# Reshaping a nanobody against an HPt domain

The target was a histidine-containing phosphotransfer (HPt) domain protein from Pseudomonadaceae. The site was an almost entirely helical surface, with aliphatic side chains beside small polar residues and scattered charges.

Target sequence: MTTDLPDIDPSVQNALRELMQDDYRLLVETFLNDALRRLTDLREALLAGRWDAFRQSAHSFRGSCGNMGALALERTCSIAERAGLERDATAAEGALVELELLHARIVPLMRSRLDI

Starting nanobody, numbered sequentially rather than by an antibody scheme: DVQLVESGGGLVQAGGSLRLSCAASGFTFSDYWMYWGRQAPGKGREWVSGIYHDGDGTAYASSVKGRFTISRDNAKNTLYLQMNNLKPEDTALYYCAKPDKGSPEGLYWGQGTQVTVSS

Structure prediction before any mutation:
Amino acid sequence: MTTDLPDIDPSVQNALRELMQDDYRLLVETFLNDALRRLTDLREALLAGRWDAFRQSAHSFRGSCGNMGALALERTCSIAERAGLERDATAAEGALVELELLHARIVPLMRSRLDI
Amino acid sequence: DVQLVESGGGLVQAGGSLRLSCAASGFTFSDYWMYWGRQAPGKGREWVSGIYHDGDGTAYASSVKGRFTISRDNAKNTLYLQMNNLKPEDTALYYCAKPDKGSPEGLYWGQGTQVTVSS
């Protein structure tokens, strides 16, 4: 679906790493843990049919992804947000599955950048 | 046009306090994580503090933890840094910043406000 977007914007992440030095690890781990909580919130809202909560959670998660330079996640959050606005359960499920896949892919990528 | 305008700097004696402000315009401030950085004479720029877009998470460099407090008012598009118990080593030009997707620099910086702490 969003296959031509990279997982990360290296310019944003490199700038944050250069700025924060040793504290960049805390930022990355906070982002990754927060992303997991937001995926859980989206799943719960979808299962409960709480469309405004789903849309608001997708919107907020989109913001976090943009701030960290997580480009593919950010774009897919936009799709989830629109699915929530339209109350489209099929599109919302598809977007959420994609978010889960992208999150699983970005975790080792971002953690490997911490070790350098 | 994106603008970040810092204010509130000045000359203060050691042990004193200052409150910095960063007025944001030209973008949706409430979508962005925000940062304070500083640059002392003859040194590189260093991170001071950061805050989530919704204000529900803050982080501090170890050198300022417990003395500085970052906050934001999304209704006023303004970022703050309350600096207490200031030390001469806090003397620096203080900048606010936001992520700048697609730019080679990765962050957008304001022009800064000078803080000078006399002993």

All structures and outcomes here came from computation, not from an assay. In the starting model, binder Tyr35, Trp47, Leu107 and Trp109 covered the hydrophobic patch around target Leu16 and Leu19, while binder Trp33 lay against target Ser64 and Asn67. Each trial modified the best design so far, the incumbent.

## Trial 1: tyrosine 32 to histidine, proline 99 to threonine

Binder Tyr32, in CDR1, grazed target Asn67, and Pro99, in CDR3, rested against it. Predicted binding surpassed that of the starting design, and both substitutions were kept. His32 remained peripheral, while Thr99 added packing with target Val12 and a hydrogen bond to the Asn67 backbone. Threonine offers donors that proline lacks, though this trial could not apportion credit.

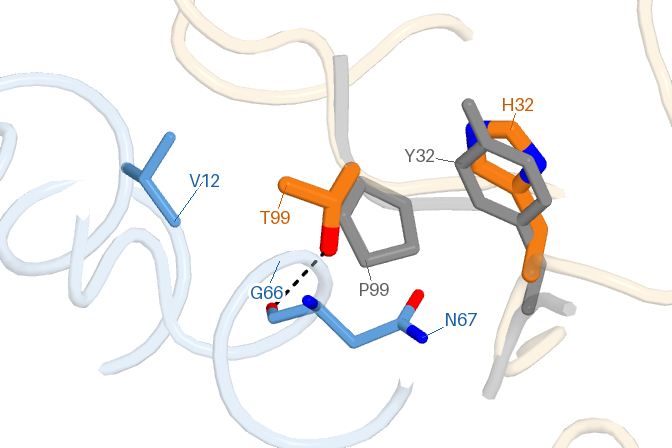
Tyrosine 32 to histidine and proline 99 to threonine, old side chains gray and new orange, with target Val12, Gly66 and Asn67 blue. Throughout, dashed lines are the polar contacts of just the one model drawn; the description keeps to bonds found in a majority of the models.

## Trial 2: threonine 99 to leucine, glycine 102 to histidine

In CDR3, Thr99 hydrogen-bonded to target Asn67, and the Gly102 backbone to target Asp9. The prediction was essentially no change, so the incumbent stayed. Both bonds disappeared, but Leu99 packed against target Leu16 and Asn67, perhaps compensating with hydrophobic contact.

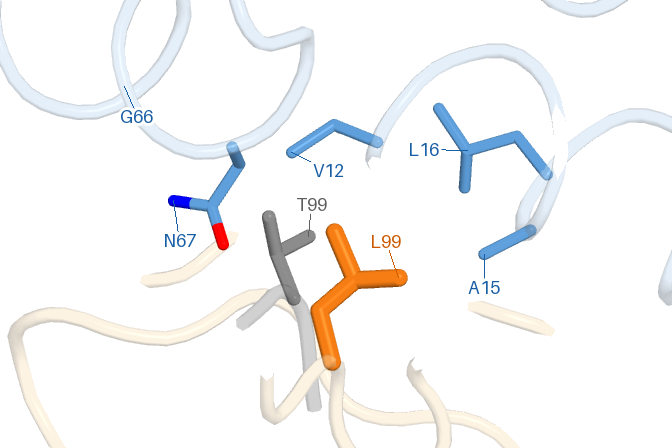
Threonine 99 to leucine, with target Val12, Leu16 and Asn67.

## Trial 3: tyrosine 52 to phenylalanine

Tyr52, in CDR2, only brushed target Thr30. The substitution made the modelled binder neither tighter nor looser and was dropped. Phe52 settled against Thr30, suggesting that neither the hydroxyl nor closer ring contact mattered much.

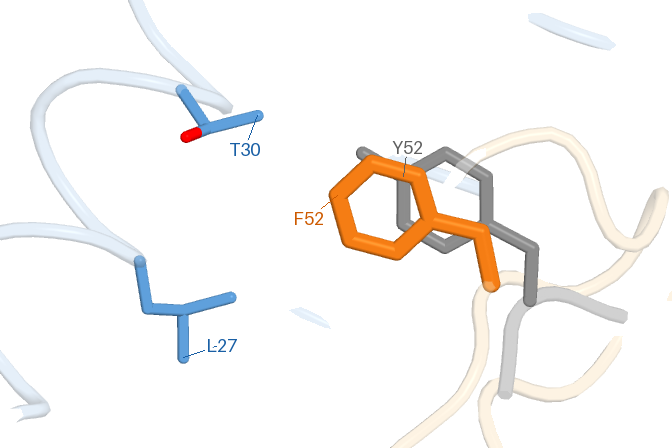
Tyrosine 52 to phenylalanine, with target Leu27 and Thr30.

## Trial 4: glycine 106 to lysine

Gly106, in CDR3, skimmed target Ser11, Val12 and Ala15. Lysine was a predicted impairment. It lay against Ser11, but binder Thr99 lost its hold on target Val12 and Asn67, as though accommodating a side chain had displaced the loop.

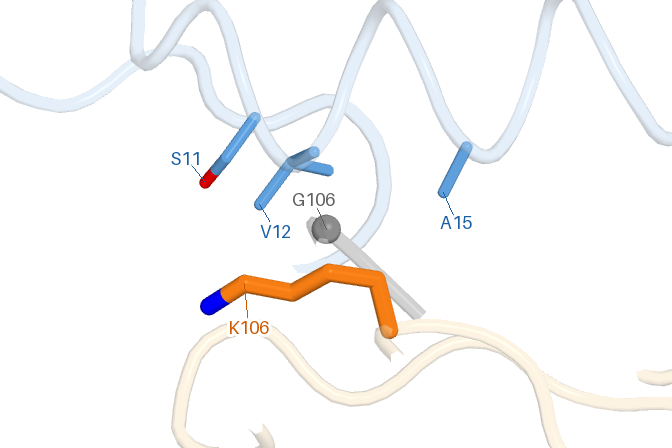
Glycine 106 to lysine, with target Ser11, Val12 and Ala15.

## Trial 5: tryptophan 33 to leucine

Trp33, in CDR1, contacted target Leu27, Ser64, Asn67 and Met68, its backbone bonding to Asn67. The variant was expected to bind far less avidly than the incumbent. No reliable pose emerged; leucine probably could not span the surface the indole covered.

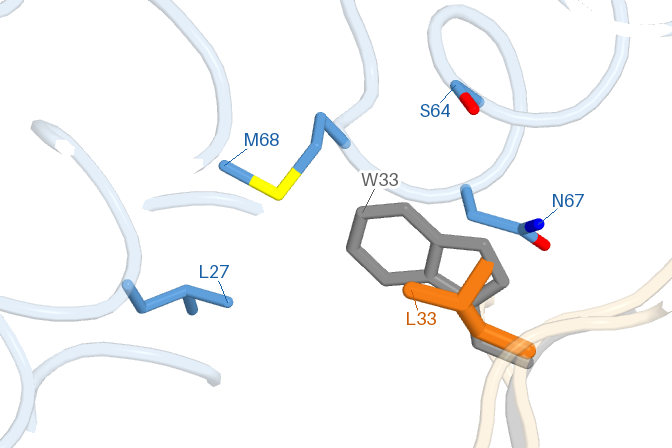
Tryptophan 33 to leucine, with target Leu27, Ser64, Asn67 and Met68.

## Trial 6: glycine 106 to isoleucine

Binder Gly106 sat just off the target helix bearing Val12 and Ala15. With isoleucine, predicted binding trailed far behind the incumbent's. The nanobody could not be placed with confidence. A rigid, branched side chain may fit this spot even less readily than flexible lysine.

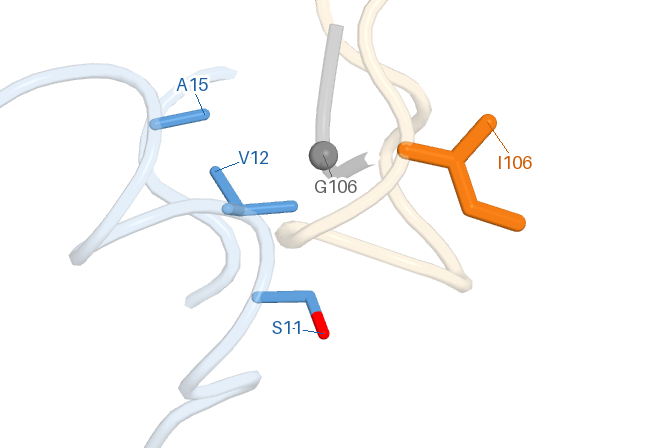
Glycine 106 to isoleucine, laid onto the earlier pose, with target Ser11, Val12 and Ala15.

## Trial 7: tyrosine 52 to asparagine

Binder Tyr52 made only glancing contact with target Thr30. The computed result was a gain, and Asn52 was carried forward. It had no persistent target contact. Around target Asn67, binder Tyr35 gained a hydrogen bond while Trp33 and Thr99 lost theirs. Since phenylalanine had been neutral, removing the ring may have helped indirectly, letting the interface resettle.

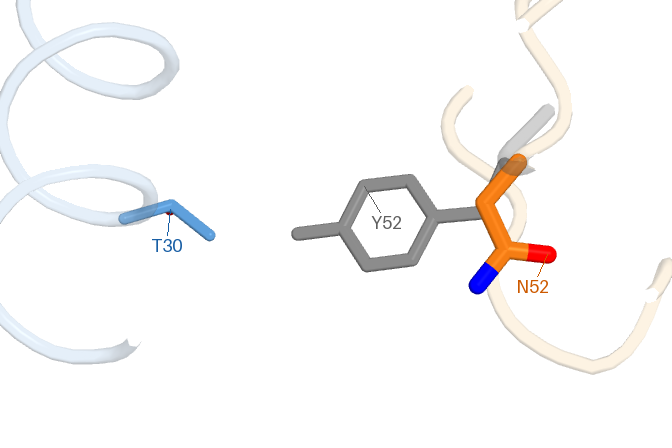
Tyrosine 52 to asparagine, with target Thr30.

## Trial 8: tyrosine 35 to glutamine, leucine 107 to isoleucine

Tyr35, in CDR1, bridged target Leu16 and Asn67, while Leu107, in CDR3, covered target Ala15 and Leu19. The pair was predicted to make a much looser binder. Ile107 kept both partners, whereas Gln35 held neither. That points toward the missing tyrosine, although neither substitution was tested alone.

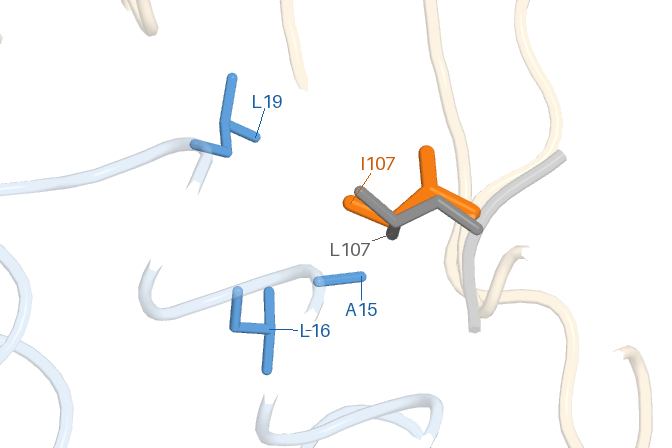
Leucine 107 to isoleucine, with target Ala15, Leu16 and Leu19.

## Trial 9: threonine 99 to arginine, glycine 102 to alanine

Binder Thr99 lay against target Val12 and Asn67, and binder Gly102 bonded to target Asp9. The modelled effect was a severe impairment, with no dependable pose. Arginine may have been too long and charged for this position, or alanine may have strained the loop.

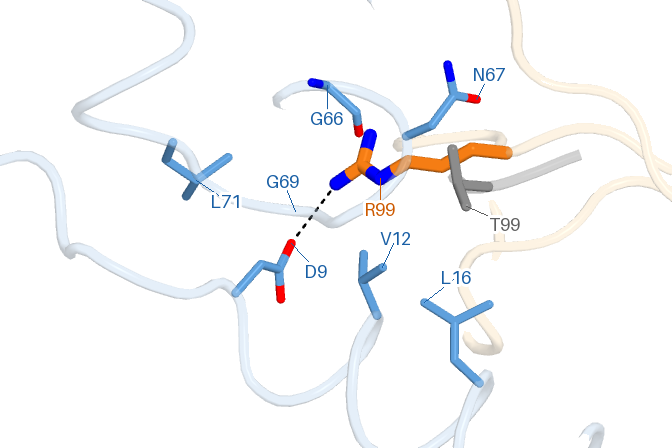
Threonine 99 to arginine, with target Asp9, Val12, Leu16 and Asn67.

## Trial 10: histidine 32 to tyrosine

Binder His32 had no lasting target contact. The revertant was expected to bind less avidly than the incumbent. Tyr32 merely grazed target Asn67, so histidine was preferable in this background for reasons the contacts did not reveal.

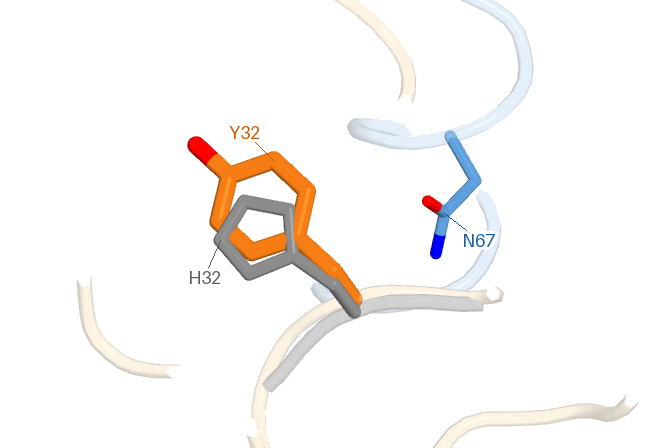
Histidine 32 to tyrosine, with target Asn67.

## Trial 11: aspartate 100 to phenylalanine

Asp100, in CDR3, scarcely reached target Val12. The variant's computed binding fell short of the incumbent's. Phe100 was equally peripheral, leaving the loss unexplained by contacts.

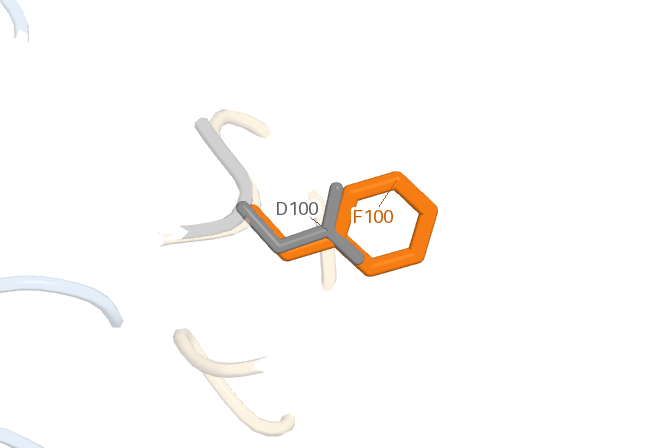
Aspartate 100 to phenylalanine, with no target residue near enough to draw.

## Trial 12: leucine 107 to glutamate

Binder Leu107 rested on target Ala15 and Leu19. The prediction for glutamate was a large loss. No convincing complex formed, plausibly because this nonpolar patch could not repay the cost of desolvating a carboxylate.

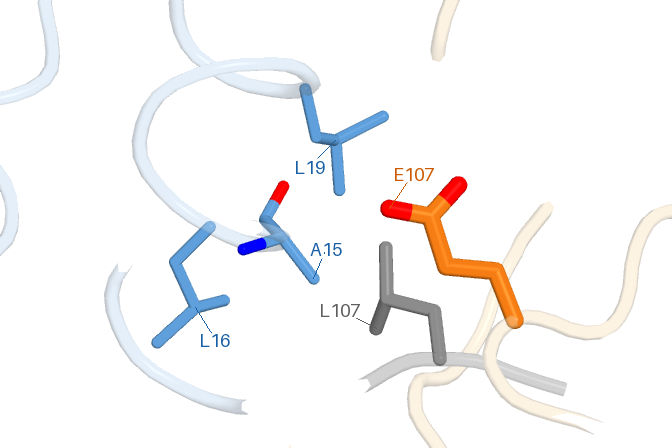
Leucine 107 to glutamate, with target Ala15, Leu16 and Leu19.

## Trial 13: aspartate 54 to glutamate

Asp54, in CDR2, lightly touched target Ser60. The substitution gave a predicted tighter binder, which became the incumbent. Glu54 hydrogen-bonded to Ser60; the extra methylene apparently brought the same charge within reach of the hydroxyl.

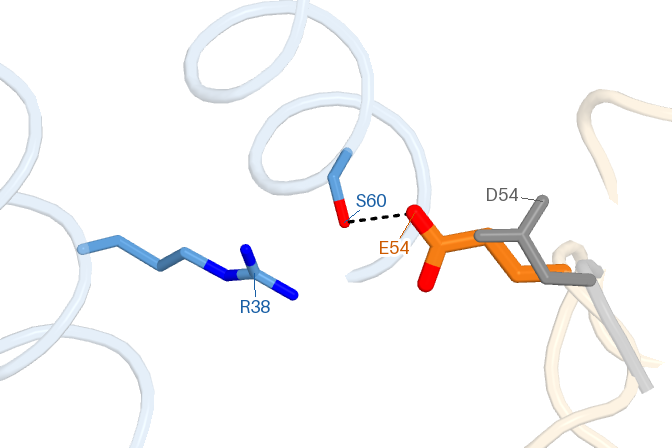
Aspartate 54 to glutamate, with target Arg38 and Ser60.

## Trial 14: glutamate 54 to threonine, lysine 101 to tyrosine

Binder Glu54 bonded to target Ser60, while Lys101, in CDR3, ran along target Gly66 and Leu71 to form a salt bridge with Glu74. Together the substitutions were a major predicted impairment. Tyr101 still met Gly66 and Leu71, but both polar links vanished, as did a hydrogen bond from binder Trp47 to target Asp23. Either substitution could have been responsible.

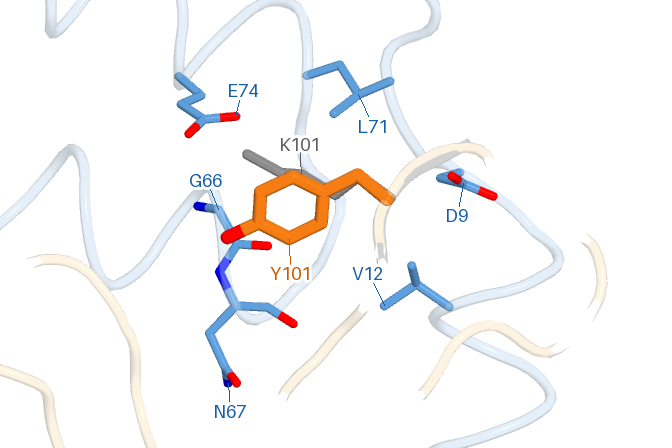
Lysine 101 to tyrosine, with target Gly66, Leu71 and Glu74.

## Trial 15: threonine 99 and leucine 107 to phenylalanine

Binder Thr99 now touched target Val12, Leu16 and Asn67, and binder Leu107 still met target Ala15 and Leu19. The variant was expected to bind much less avidly than the incumbent. Its placement was uncertain, and one or both rings may have overfilled the space against the helix.

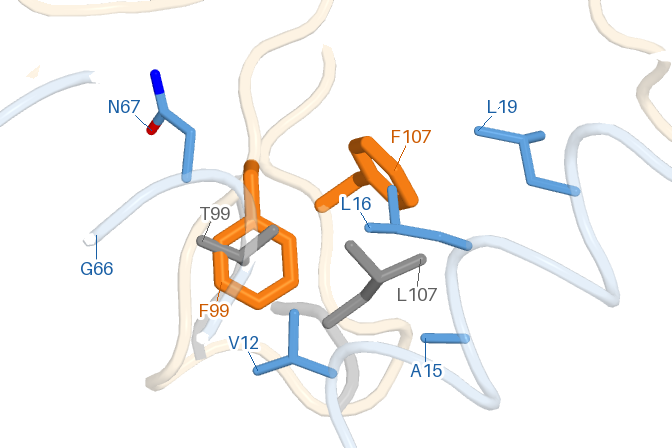
Threonine 99 and leucine 107 to phenylalanine, with target Val12, Ala15, Leu16, Leu19 and Asn67.

## Trial 16: tryptophan 33 to asparagine

Binder Trp33 lay across target Ser64 and Asn67. With asparagine, modelled binding fell far below the incumbent's. The nanobody shifted, Asn33 bonding to target Asp22 and Asp23, while binder Asp31, Tyr35 and Trp47 lost polar links. Taken with the leucine result, this suggested that the broad indole held the pose.

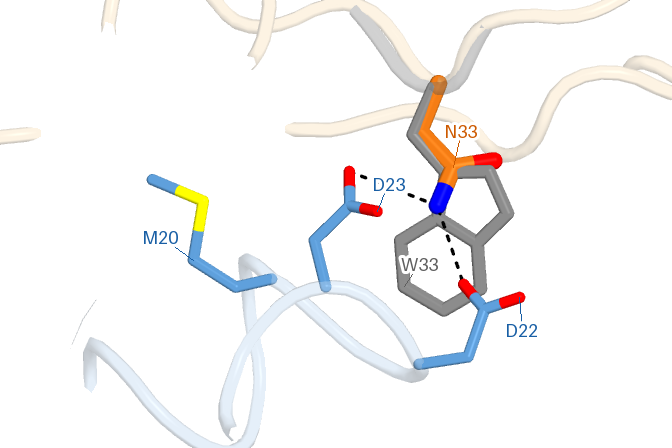
Tryptophan 33 to asparagine, the old binder laid onto the new pose, with target Met20, Asp22 and Asp23.

## The final design

The best design came from trial 13 and carried tyrosine 32 to histidine, tyrosine 52 to asparagine, aspartate 54 to glutamate and proline 99 to threonine. It was predicted to bind far better than the start, with a confidently modelled interface.

Final sequence: DVQLVESGGGLVQAGGSLRLSCAASGFTFSDHWMYWGRQAPGKGREWVSGINHEGDGTAYASSVKGRFTISRDNAKNTLYLQMNNLKPEDTALYYCAKTDKGSPEGLYWGQGTQVTVSS

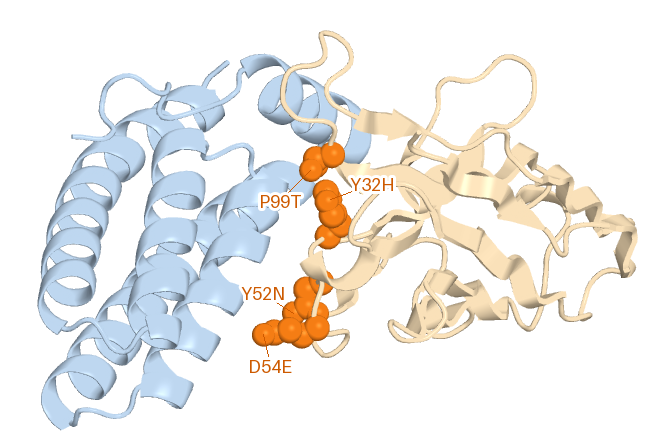
The final complex, target pale blue and binder pale orange, with substituted side chains as orange spheres.

## What this target wants from a binder

The predictions favored hydrophobic cover for target Ala15, Leu16 and Leu19, supplied by binder Tyr35, Trp47, Leu107 and Trp109. Around target Asn67, they favored the binder's large Trp33 ring, a hydrogen-bonding aromatic at 35 and a modest side chain such as threonine at 99. Polar links completed the interface: binder Glu54 to target Ser60, binder Lys101 to target Glu74, and the untested binder Asp31 to target Arg62. Despite little direct contact, binder His32, Asn52, Asp100 and Gly106 were preferred to the alternatives tried.

The models argued against shrinking binder Trp33, adding bulk at 106 or placing an acid at 107. Large residues at 99 and 107, and replacements for Tyr35 or Lys101, also looked risky, though that evidence came only from paired substitutions.